Mutating a nanobody against an Hda lid domain-containing protein

The target is an Hda lid domain-containing protein from Pelistega, possibly just one domain of it.

Target sequence: MKEQLFLTSLLIKPNPSFDNFVLGENQEVVFILQNLSAGQAVYLWGEVGSGKSHLLHSLMTEHTHLFTSSSFPHQQHDMPPIIAGDYVLIDDVQDFSDEQKEVLFNLYNEWQARKAKDNAFTIVSTGNLPPLQMQMREDLRNRLGWGMVYALHTLNDEDSKNALKKRADEKGFTLSDDVLQWIFTYCPRDMRTLFALLEALDEYSLSQKRPITIPLIKNLIQSQEIFQ

Starting nanobody, numbered sequentially along the chain: QVQLQESGGGLVQPGGSLRLSCAASGDISYILTTGWYRQAPGHQRELVAVKPGDDQELYTESVKGRFTISRDNARKMVYLQMNSLKPEDTAVYYCNARILLKQGNGLEQYHYWGQGTQVTVSS

Predicted complex (target, then binder):
Amino acid sequence: MKEQLFLTSLLIKPNPSFDNFVLGENQEVVFILQNLSAGQAVYLWGEVGSGKSHLLHSLMTEHTHLFTSSSFPHQQHDMPPIIAGDYVLIDDVQDFSDEQKEVLFNLYNEWQARKAKDNAFTIVSTGNLPPLQMQMREDLRNRLGWGMVYALHTLNDEDSKNALKKRADEKGFTLSDDVLQWIFTYCPRDMRTLFALLEALDEYSLSQKRPITIPLIKNLIQSQEIFQ
Amino acid sequence: QVQLQESGGGLVQPGGSLRLSCAASGDISYILTTGWYRQAPGHQRELVAVKPGDDQELYTESVKGRFTISRDNARKMVYLQMNSLKPEDTAVYYCNARILLKQGNGLEQYHYWGQGTQVTVSS
């Protein structure tokens, strides 16, 4: 749809954080992640779009190693030093090569050896399946289950709409049900995109001295197409 | 089969105290994470406290300083000590636990809920 492409290309999205993560059914795991200590391990699993990468990015500090399949070492000697209190964040382990999985196996062994000592560190890893269902060597599957294991649940449309309504209320305006239904019919379902859309609509509504209605949204989209 | 059963709810005056217990039964290797949730009429179930390990207890702001979660892994018991109770603490309280069970050559985590116990704070 032409309107969707326009909105996506012009929106400035904030960086992922706990503050902009929509909880849905994930209250406990988010609470745990906000309160991790050295020597803990968490494996998060869920479908694409469940928030795995968002939560990993929310954990980033200056004492963090963040890895994906493109950045995780293929050889043990390429693994950076991990010092006391570091967070090692590992996204989408199902995408790792056999060589990367061997390095990952060694990392979990090191974590276990250090977890009760003053040089302990923390692992948070993600995958697409529960540990026992992963397509990998049995000993590595068992390592993923050594700490806490949480399923992440995707947002349903009701939770997504309620999150957007709450954000609008915080900004001092109300979205009608018709406006919400239109947005969820014609706009991308990514919550970061929808929050950025809400910001753009708030600004446009103020500049036009008009309430946020379906005609106003269409005018915003149409005015941006004129600048093409 | 693992079951969780809460007890210790009841009617108490504002400022009073209650101690909730949650007994875990079944063939359990280890209780990893325990927690308490509550649900007031017309509200969604909300987290109250969680104990992710032996050395850590976490509380939501509305109960911090008033409630204490603890557990006895040897007896498979989880507790919630509730002090300085307020009318807004009125709810059905549920315990939950993530429990390790032996599965073949490894241990697998399972998530269990209790049936709930009513706490009513009223003068």
């Amino acid at each position: 749809m032409k309107e969707q492409l326009f909105l996506t290309s012009l929106l400035i999205k904030p960086n992922p954080s706990f503050d902009n993560f929509v909880l849905g059914e994930n209250q406990e795991v988010v609470f745990i992640l906000q309160n991790l200590s050295a020597g803990q391990a968490v494996y998060l699993w869920g479908e694409v779009g469940s928030g795995k990468s968002h939560l990993l990015h929310s954990l980033m500090t200056e004492h963090t190693h963040l890895f994906t399949s493109s950045s995780f070492p293929h050889q043990q000697h390429d693994m950076p030093p991990i010092i006391a209190g570091d967070y090692v964040l590992i996204d989408d382990v199902q995408d790792f090569s056999d060589e990367q999985k061997e390095v990952l196996f060694n990392l979990y062994n090191e974590w276990q050896a250090r977890k009760a000592k003053d040089n302990a560190f923390t692992i948070v890893s993600t995958g697409n399946l529960p540990p026992l269902q992963m397509q990998m060597r049995e000993d590595l599957r068992n390592r993923l289950g050594w700490g806490m294991v949480y399923a992440l649940h995707t947002l349903n449309d009701e939770d997504s709409k309620n999150a957007l309504k709450k954000r609008a209320d915080e900004k001092g305006f109300t979205l009608s049900d018709d406006v919400l239904q239109w947005i969820f019919t014609y706009c991308p379902r990514d919550m970061r995109t929808l929050f950025a859309l809400l910001e753009a609509l708030d600004e446009y509504s103020l500049s036009q001295k008009r309430p946020i209605t379906i005609p106003l949204i269409k005018n915003l989209i149409q005015s941006q197409e004129i600048f093409q | 089969q693992v079951q969780l059963q809460e007890s210790g709810g009841g009617l108490v005056q504002p400022g009073g105290s209650l101690r909730l217990s949650c007994a875990a039964s079944g063939d359990i290797s280890y209780i990893l994470t325990t927690g308490w949730y509550r649900q007031a009429p017309g509200h969604q179930r909300e987290l109250v406290a969680v104990k992710p390990g032996d050395d850590q207890e976490l509380y939501t702001e509305s109960v911090k300083g008033r409630f204490t979660i603890s557990r006895d892994n040897a007896r498979k018991m989880v507790y919630l000590q509730m002090n300085s109770l307020k009318p807004e603490d009125t709810a059905v309280y549920y315990c939950n636990a993530r429990i390790l069970l032996k599965q073949g050559n490894g241990l697998e985590q399972y998530h269990y809920w209790g049936q709930g116990t009513q706490v009513t704070v009223s003068s």

Every structure and binding outcome here is a computed prediction, with no experimental measurement behind it.

1. What happens when the starting binder takes T33F in CDR1 and R98G in CDR3? Prediction: binding is weaker. In the starting design, binder R98 forms a salt bridge with target E28 and rests against target Y150, while binder T33 only grazes target E28, M148 and Y150. Glycine has no side chain to do either of arginine's jobs, and phenylalanine adds a bulky ring beside the same patch. The variant cannot be placed reliably on the target, so lost charge pairing and crowding are both only plausible explanations. The starting design stays.

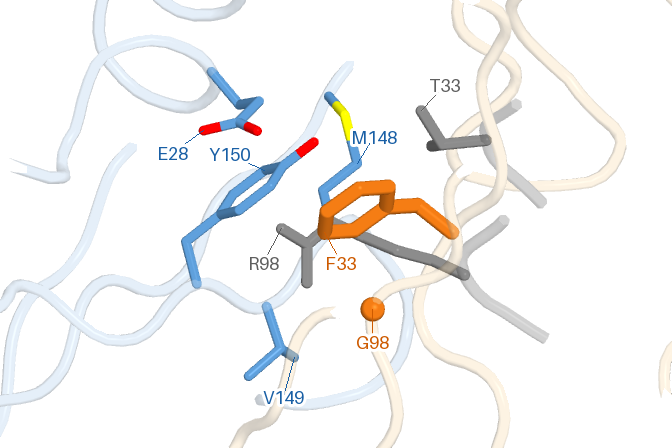
T33F and R98G near target E28, M148, V149 and Y150, with old side chains in gray, new ones in orange and target residues in blue. Only one of the repeated predictions is pictured each time, with dashes for its possible hydrogen bonds; the text goes by what most predictions agree on, which may be fewer bonds.

2. How does the binder fare with P52R in CDR2, plus R98Q and N105H in CDR3? Prediction: affinity decreases. Before the mutations, binder P52 lies against target I32, and binder N105 against target E138; afterward, no dependable binding arrangement emerges. Glutamine at 98 can make hydrogen bonds but lacks the charge for a salt bridge with target E28, and arginine at 52 brings a long, charged side chain to a nonpolar contact. Any of the three mutations could contribute, and none is kept.

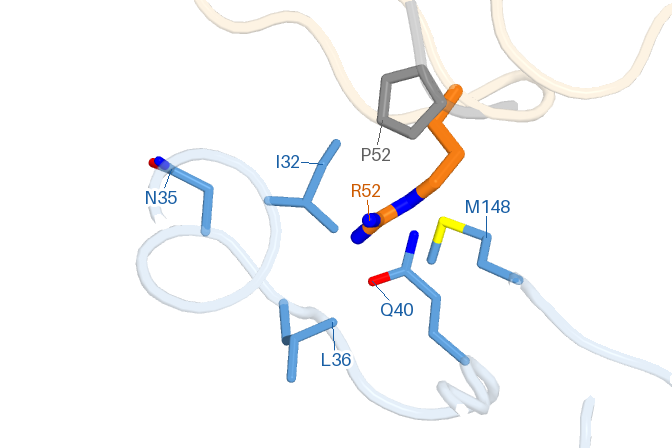
P52R, laid onto the earlier design's pose, near target I32, N35, L36, Q40 and M148.

3. What about V50A and P52T, both in CDR2? Prediction: this variant binds more weakly than the start. Binder V50 originally sits against target F31 and I32, and binder P52 also meets I32, forming a hydrophobic contact along a target helix. Alanine offers less surface to bury, and threonine replaces a rigid ring with a more polar side chain. The variant's placement is uncertain, but poorer coverage of this helix is a reasonable inference. Both mutations are dropped.

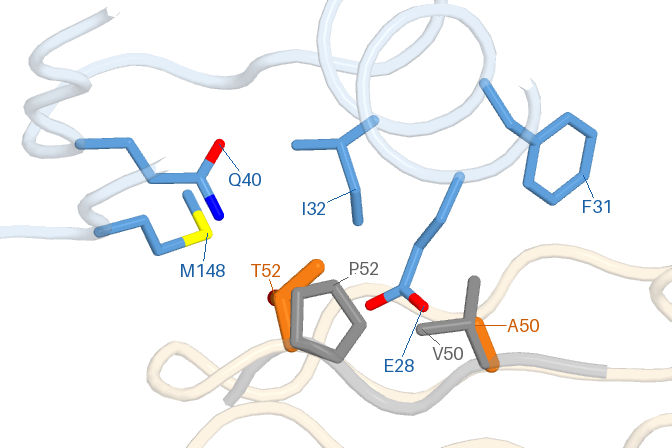
V50A and P52T, laid onto the earlier design's pose, near target E28, F31, I32, Q40 and M148.

4. Suppose CDR3 receives two aromatic residues, through R98W and E108Y: which way does binding move? Prediction: affinity goes down. The starting binder has E108 against target L132 and R98 paired with target E28, whereas the variant has no trustworthy docked position. Tryptophan could in principle lie against target Y150 as arginine does, but it cannot supply a positive charge. Every replacement of R98 so far accompanies weaker predicted binding, although none is tested alone. The start remains the best design so far.

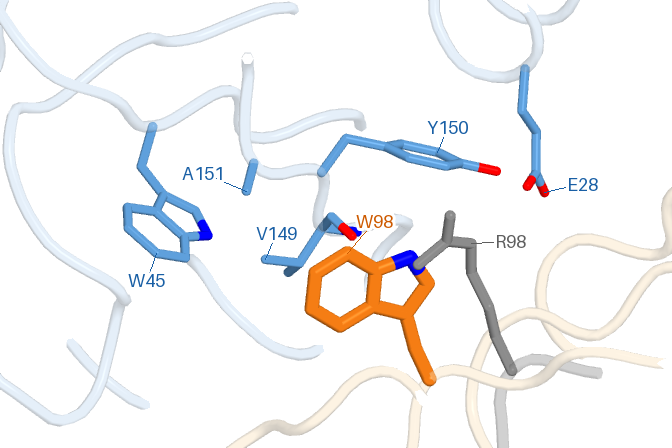
R98W near target E28, W45, V149, Y150 and A151.

5. What follows from K102P and Y110E, also in CDR3? Prediction: affinity increases. Neither binder position touches the target consistently, before or after, so direct contacts do not explain the gain. Proline may restrict the loop's shape, and together the mutations make the binder more negative, but whether either effect matters is conjecture. Both mutations are carried forward in the new best design so far.

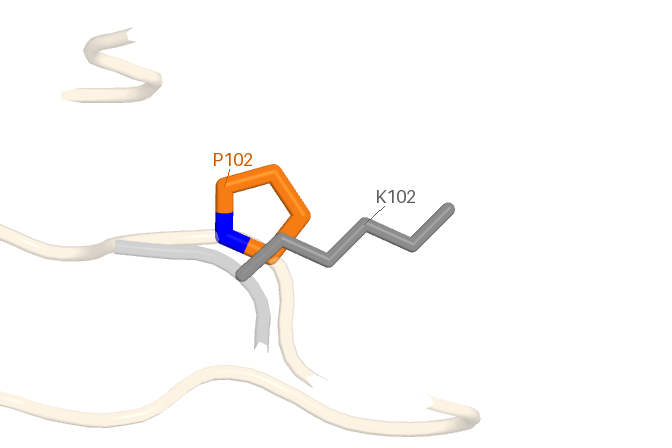
K102P, with no target residue close enough to be drawn.

6. On that background, what do D55E in CDR2 and H111R in CDR3 do? Prediction: binding weakens. Neither original residue has a lasting contact with the target. Now binder E55 hydrogen-bonds to target Q40 and leans on M148, while binder R111 forms a salt bridge with target E28. The binder also shifts: its T60 reaches target F31, but its V50 leaves target I32, and its Q56 loses hydrogen bonds to target Q40 and the N35 backbone. These losses may outweigh the gains, or R111 may compete with binder R98 for the same acid. The variant is set aside.

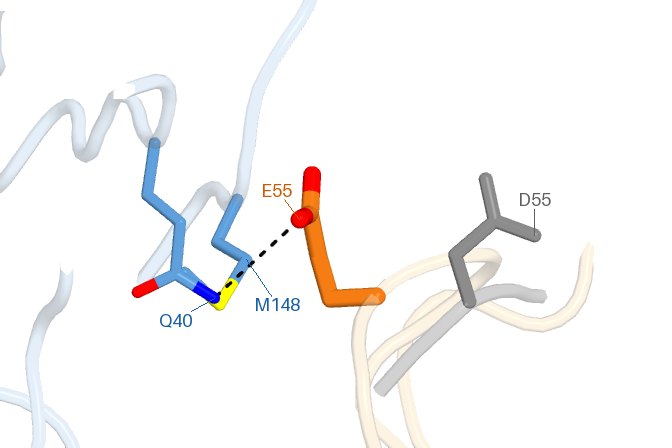
D55E near target Q40 and M148, with the old binder laid onto the new pose.

7. Where do V50Y and L58D in CDR2, together with N96Y in CDR3, take the design? Prediction: binding is far weaker. In the best design so far, binder V50 contacts target E28, F31 and I32, binder L58 contacts target F31, I32 and N35, and binder N96 hydrogen-bonds to target E28. The variant yields no reliable complex. The tyrosines may be too large for these sites, and aspartate would put a charge against a largely hydrophobic surface, where shedding water is costly. None of the mutations is retained.

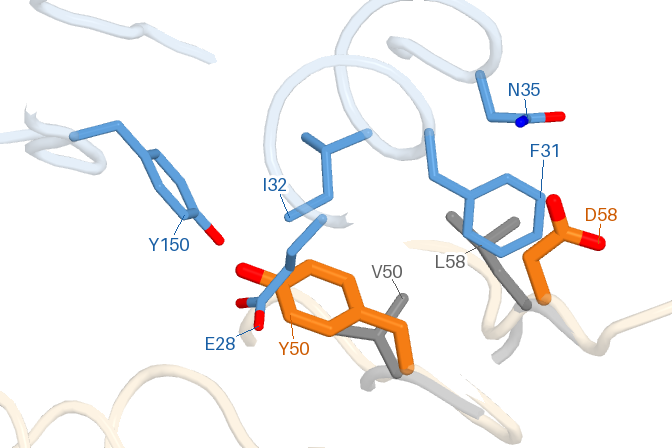
V50Y and L58D, laid onto the earlier design's pose, near target E28, F31, I32, N35 and Y150.

8. How do P52L and L58Y in CDR2 compare with the best design so far? Prediction: affinity decreases sharply. Binder P52 fits against target I32 and M148, and binder L58 covers target F31, I32 and N35. Both replacements offer ample nonpolar surface, yet the variant finds no convincing position on the target. This suggests that size and shape matter here as well as hydrophobicity, and losing proline may also loosen the loop. The pair is discarded.

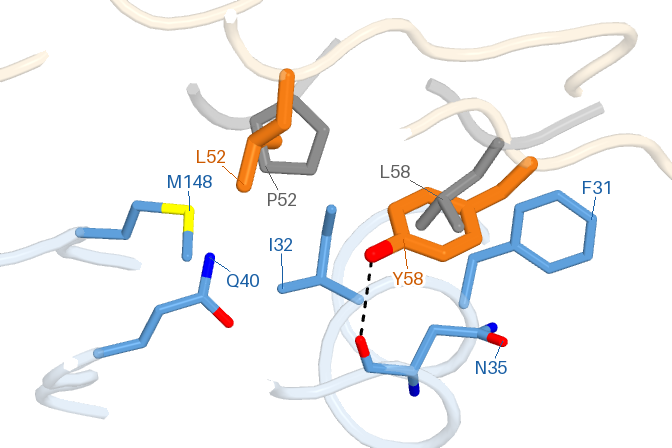
L58Y and P52L near target F31, I32, N35, Q40 and M148.

9. What is the effect of combining L58W in CDR2 with R98D in CDR3? Prediction: much weaker binding results. Binder R98 at this stage pairs with target E28 and both touches and hydrogen-bonds to target Y150. Aspartate would instead set one negative charge near another, while tryptophan at binder position 58 may crowd the target helix around F31. With no credible arrangement for the variant, these remain inferences, and their shares cannot be separated. The best design so far is unchanged.

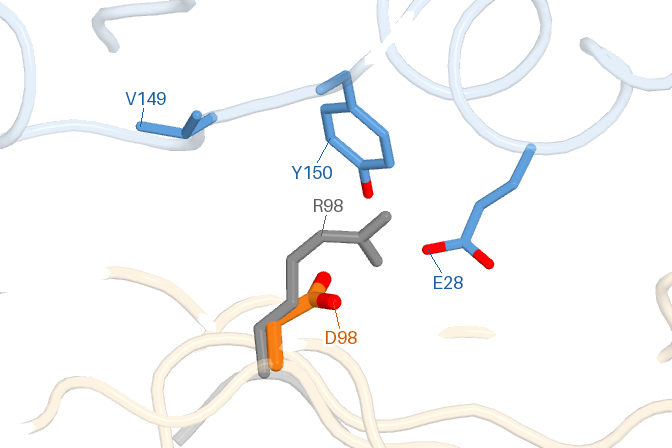
R98D, laid onto the earlier design's pose, near target E28, V149 and Y150.

10. And if CDR2 takes Q56L and Y59F? Prediction: there is a large decrease in affinity. Binder Q56 hydrogen-bonds to target Q40 and to the backbone of target N35, whereas binder Y59 only brushes target F31. Leucine cannot make those bonds, and phenylalanine removes just a hydroxyl group. Losing the polar link near target Q40 seems the likelier cause, but the mutations come together and the variant's contacts cannot be established. Neither is carried forward.

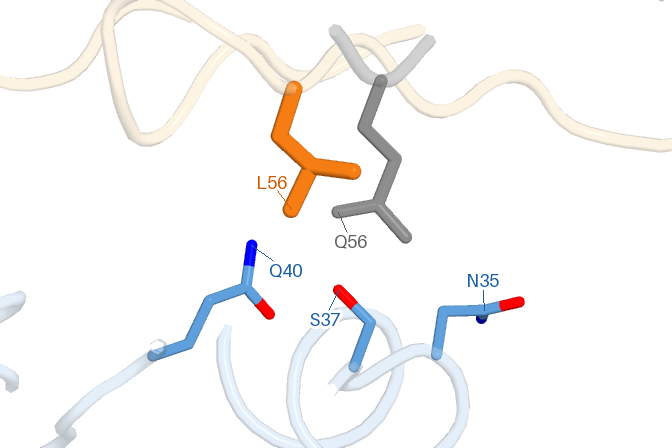
Q56L near target N35, S37 and Q40.

11. What comes of one mutation in each CDR: T33S, D55E and Q109E? Prediction: binding is far stronger. Binder S33 hydrogen-bonds to target E28, which threonine only skims. Binder E55, longer than aspartate by one carbon, again reaches target Q40 and M148. At binder position 109, hydrogen bonds to the backbone of target G145, G147 and V149 give way to bonding with the backbone of A151. The binder shifts, bringing its Y37 against target Q27 and its T60 against target F31. It gives up the hydrogen bonds from its Y37 to target E28 and from its Q56 to the target N35 backbone, along with the contact of its V50 with target I32. Because D55E makes the same contacts in variant 6, where predicted affinity falls, the accompanying mutations seem to matter, though none can be credited alone. All three join the best design so far.

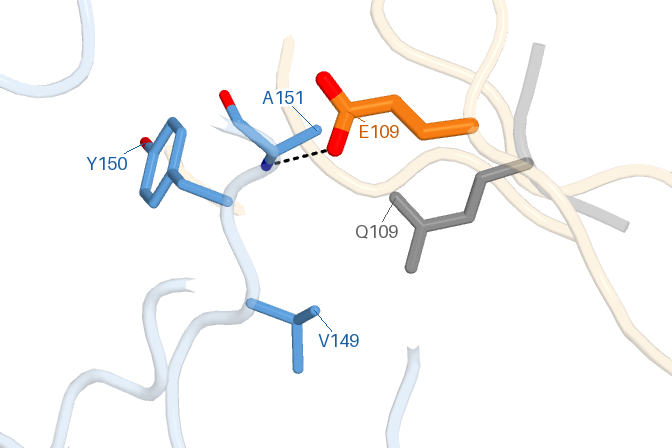
Q109E near target V149, Y150 and A151, with the old binder laid onto the new pose.

12. How does this design respond to Y59F in CDR2 and E108D in CDR3? Prediction: affinity is essentially unchanged. Binder F59 stays at the fringe of target F31, as tyrosine does. Binder E108 has only a glancing contact with target Q133, and the shorter D108 settles against target W45 with no evident net benefit. The apparent tolerance of Y59F points toward Q56L as the problem in variant 10, although the background differs. Neither mutation is adopted.

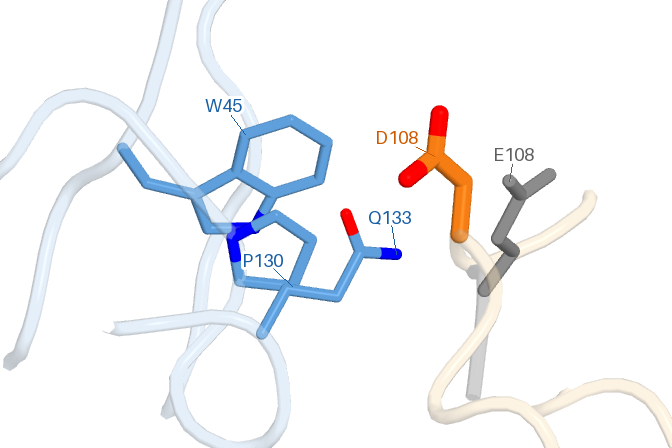
E108D near target W45, P130 and Q133.

13. What do L32K in CDR1 and L58I in CDR2 bring? Prediction: affinity decreases. Binder position 32 makes no persistent target contact with either side chain. Binder I58 keeps leucine's partners, target F31, I32 and N35, and binder L47 gains a contact with target E28, so the contacts do not account for the decline. Isoleucine branches closer to the backbone and may fit less well, or lysine may disturb CDR1. Both leucines stay.

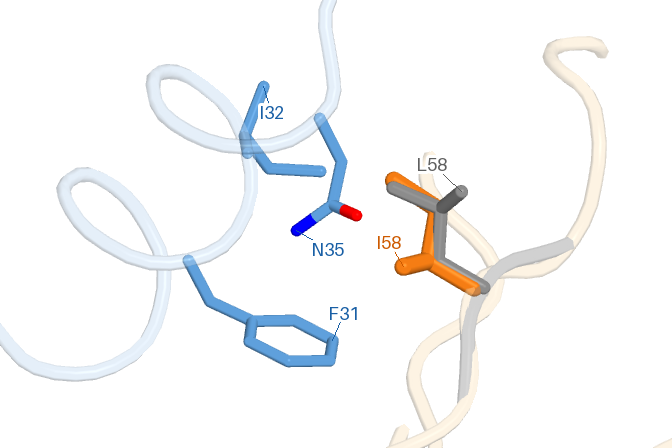
L58I near target F31, I32 and N35.

14. What happens with Y30S in CDR1 and Y59M in CDR2? Prediction: binding becomes stronger. Binder position 30 has no stable target contact before or after, and binder M59, like tyrosine, only grazes target F31. The new contacts appear in CDR3, where binder L107 lies against target P130 and Q133, and binder E109 hydrogen-bonds to target H153. The effect therefore seems indirect, and it cannot be assigned to either mutation. Both are kept.

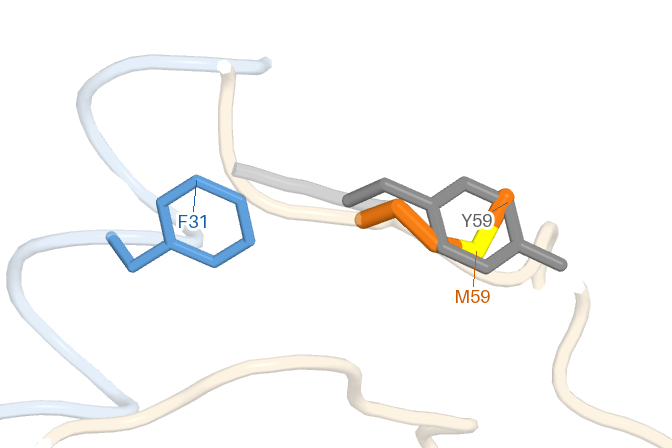
Y59M near target F31.

Variant 14 is the best design overall, carrying Y30S, T33S, D55E, Y59M, K102P, Q109E and Y110E. Its interface is modelled with confidence, and its predicted binding is far stronger than that of the start.

Final sequence: QVQLQESGGGLVQPGGSLRLSCAASGDISSILSTGWYRQAPGHQRELVAVKPGDEQELMTESVKGRFTISRDNARKMVYLQMNSLKPEDTAVYYCNARILLPQGNGLEEEHYWGQGTQVTVSS

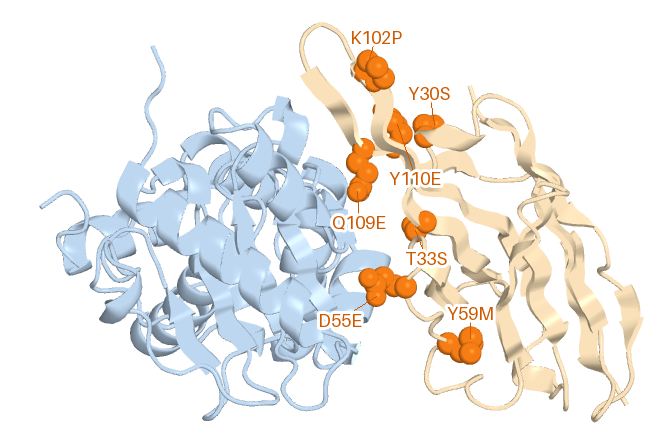
The whole final complex, with the target in pale blue, the binder in pale orange and side chains that differ from the start as orange spheres.

What, then, does this target want from a binder? The predictions favor modestly sized nonpolar side chains over target F31 and I32, supplied by binder V50, P52 and L58, with framework Y37, R45, L47 and T60 extending the interface around target Q27 and F31. At target E28, they favor the positive charge of binder R98, which also lies against target Y150, alongside a small hydrogen-bonding residue such as binder S33.

Around that core, the favored design has polar side chains with reach: binder E55 for target Q40, and binder E109 for target H153 and the A151 backbone. Binder L107 adds nonpolar contact at target P130 and Q133. The predictions argue against replacing R98, putting bulky or charged residues at binder positions 50, 52 and 58, trimming that hydrophobic patch, or leaving target Q40 without a polar partner. Since every variant combines mutations, these preferences are inferred from patterns across variants, and positions with little or no target contact can still move predicted affinity.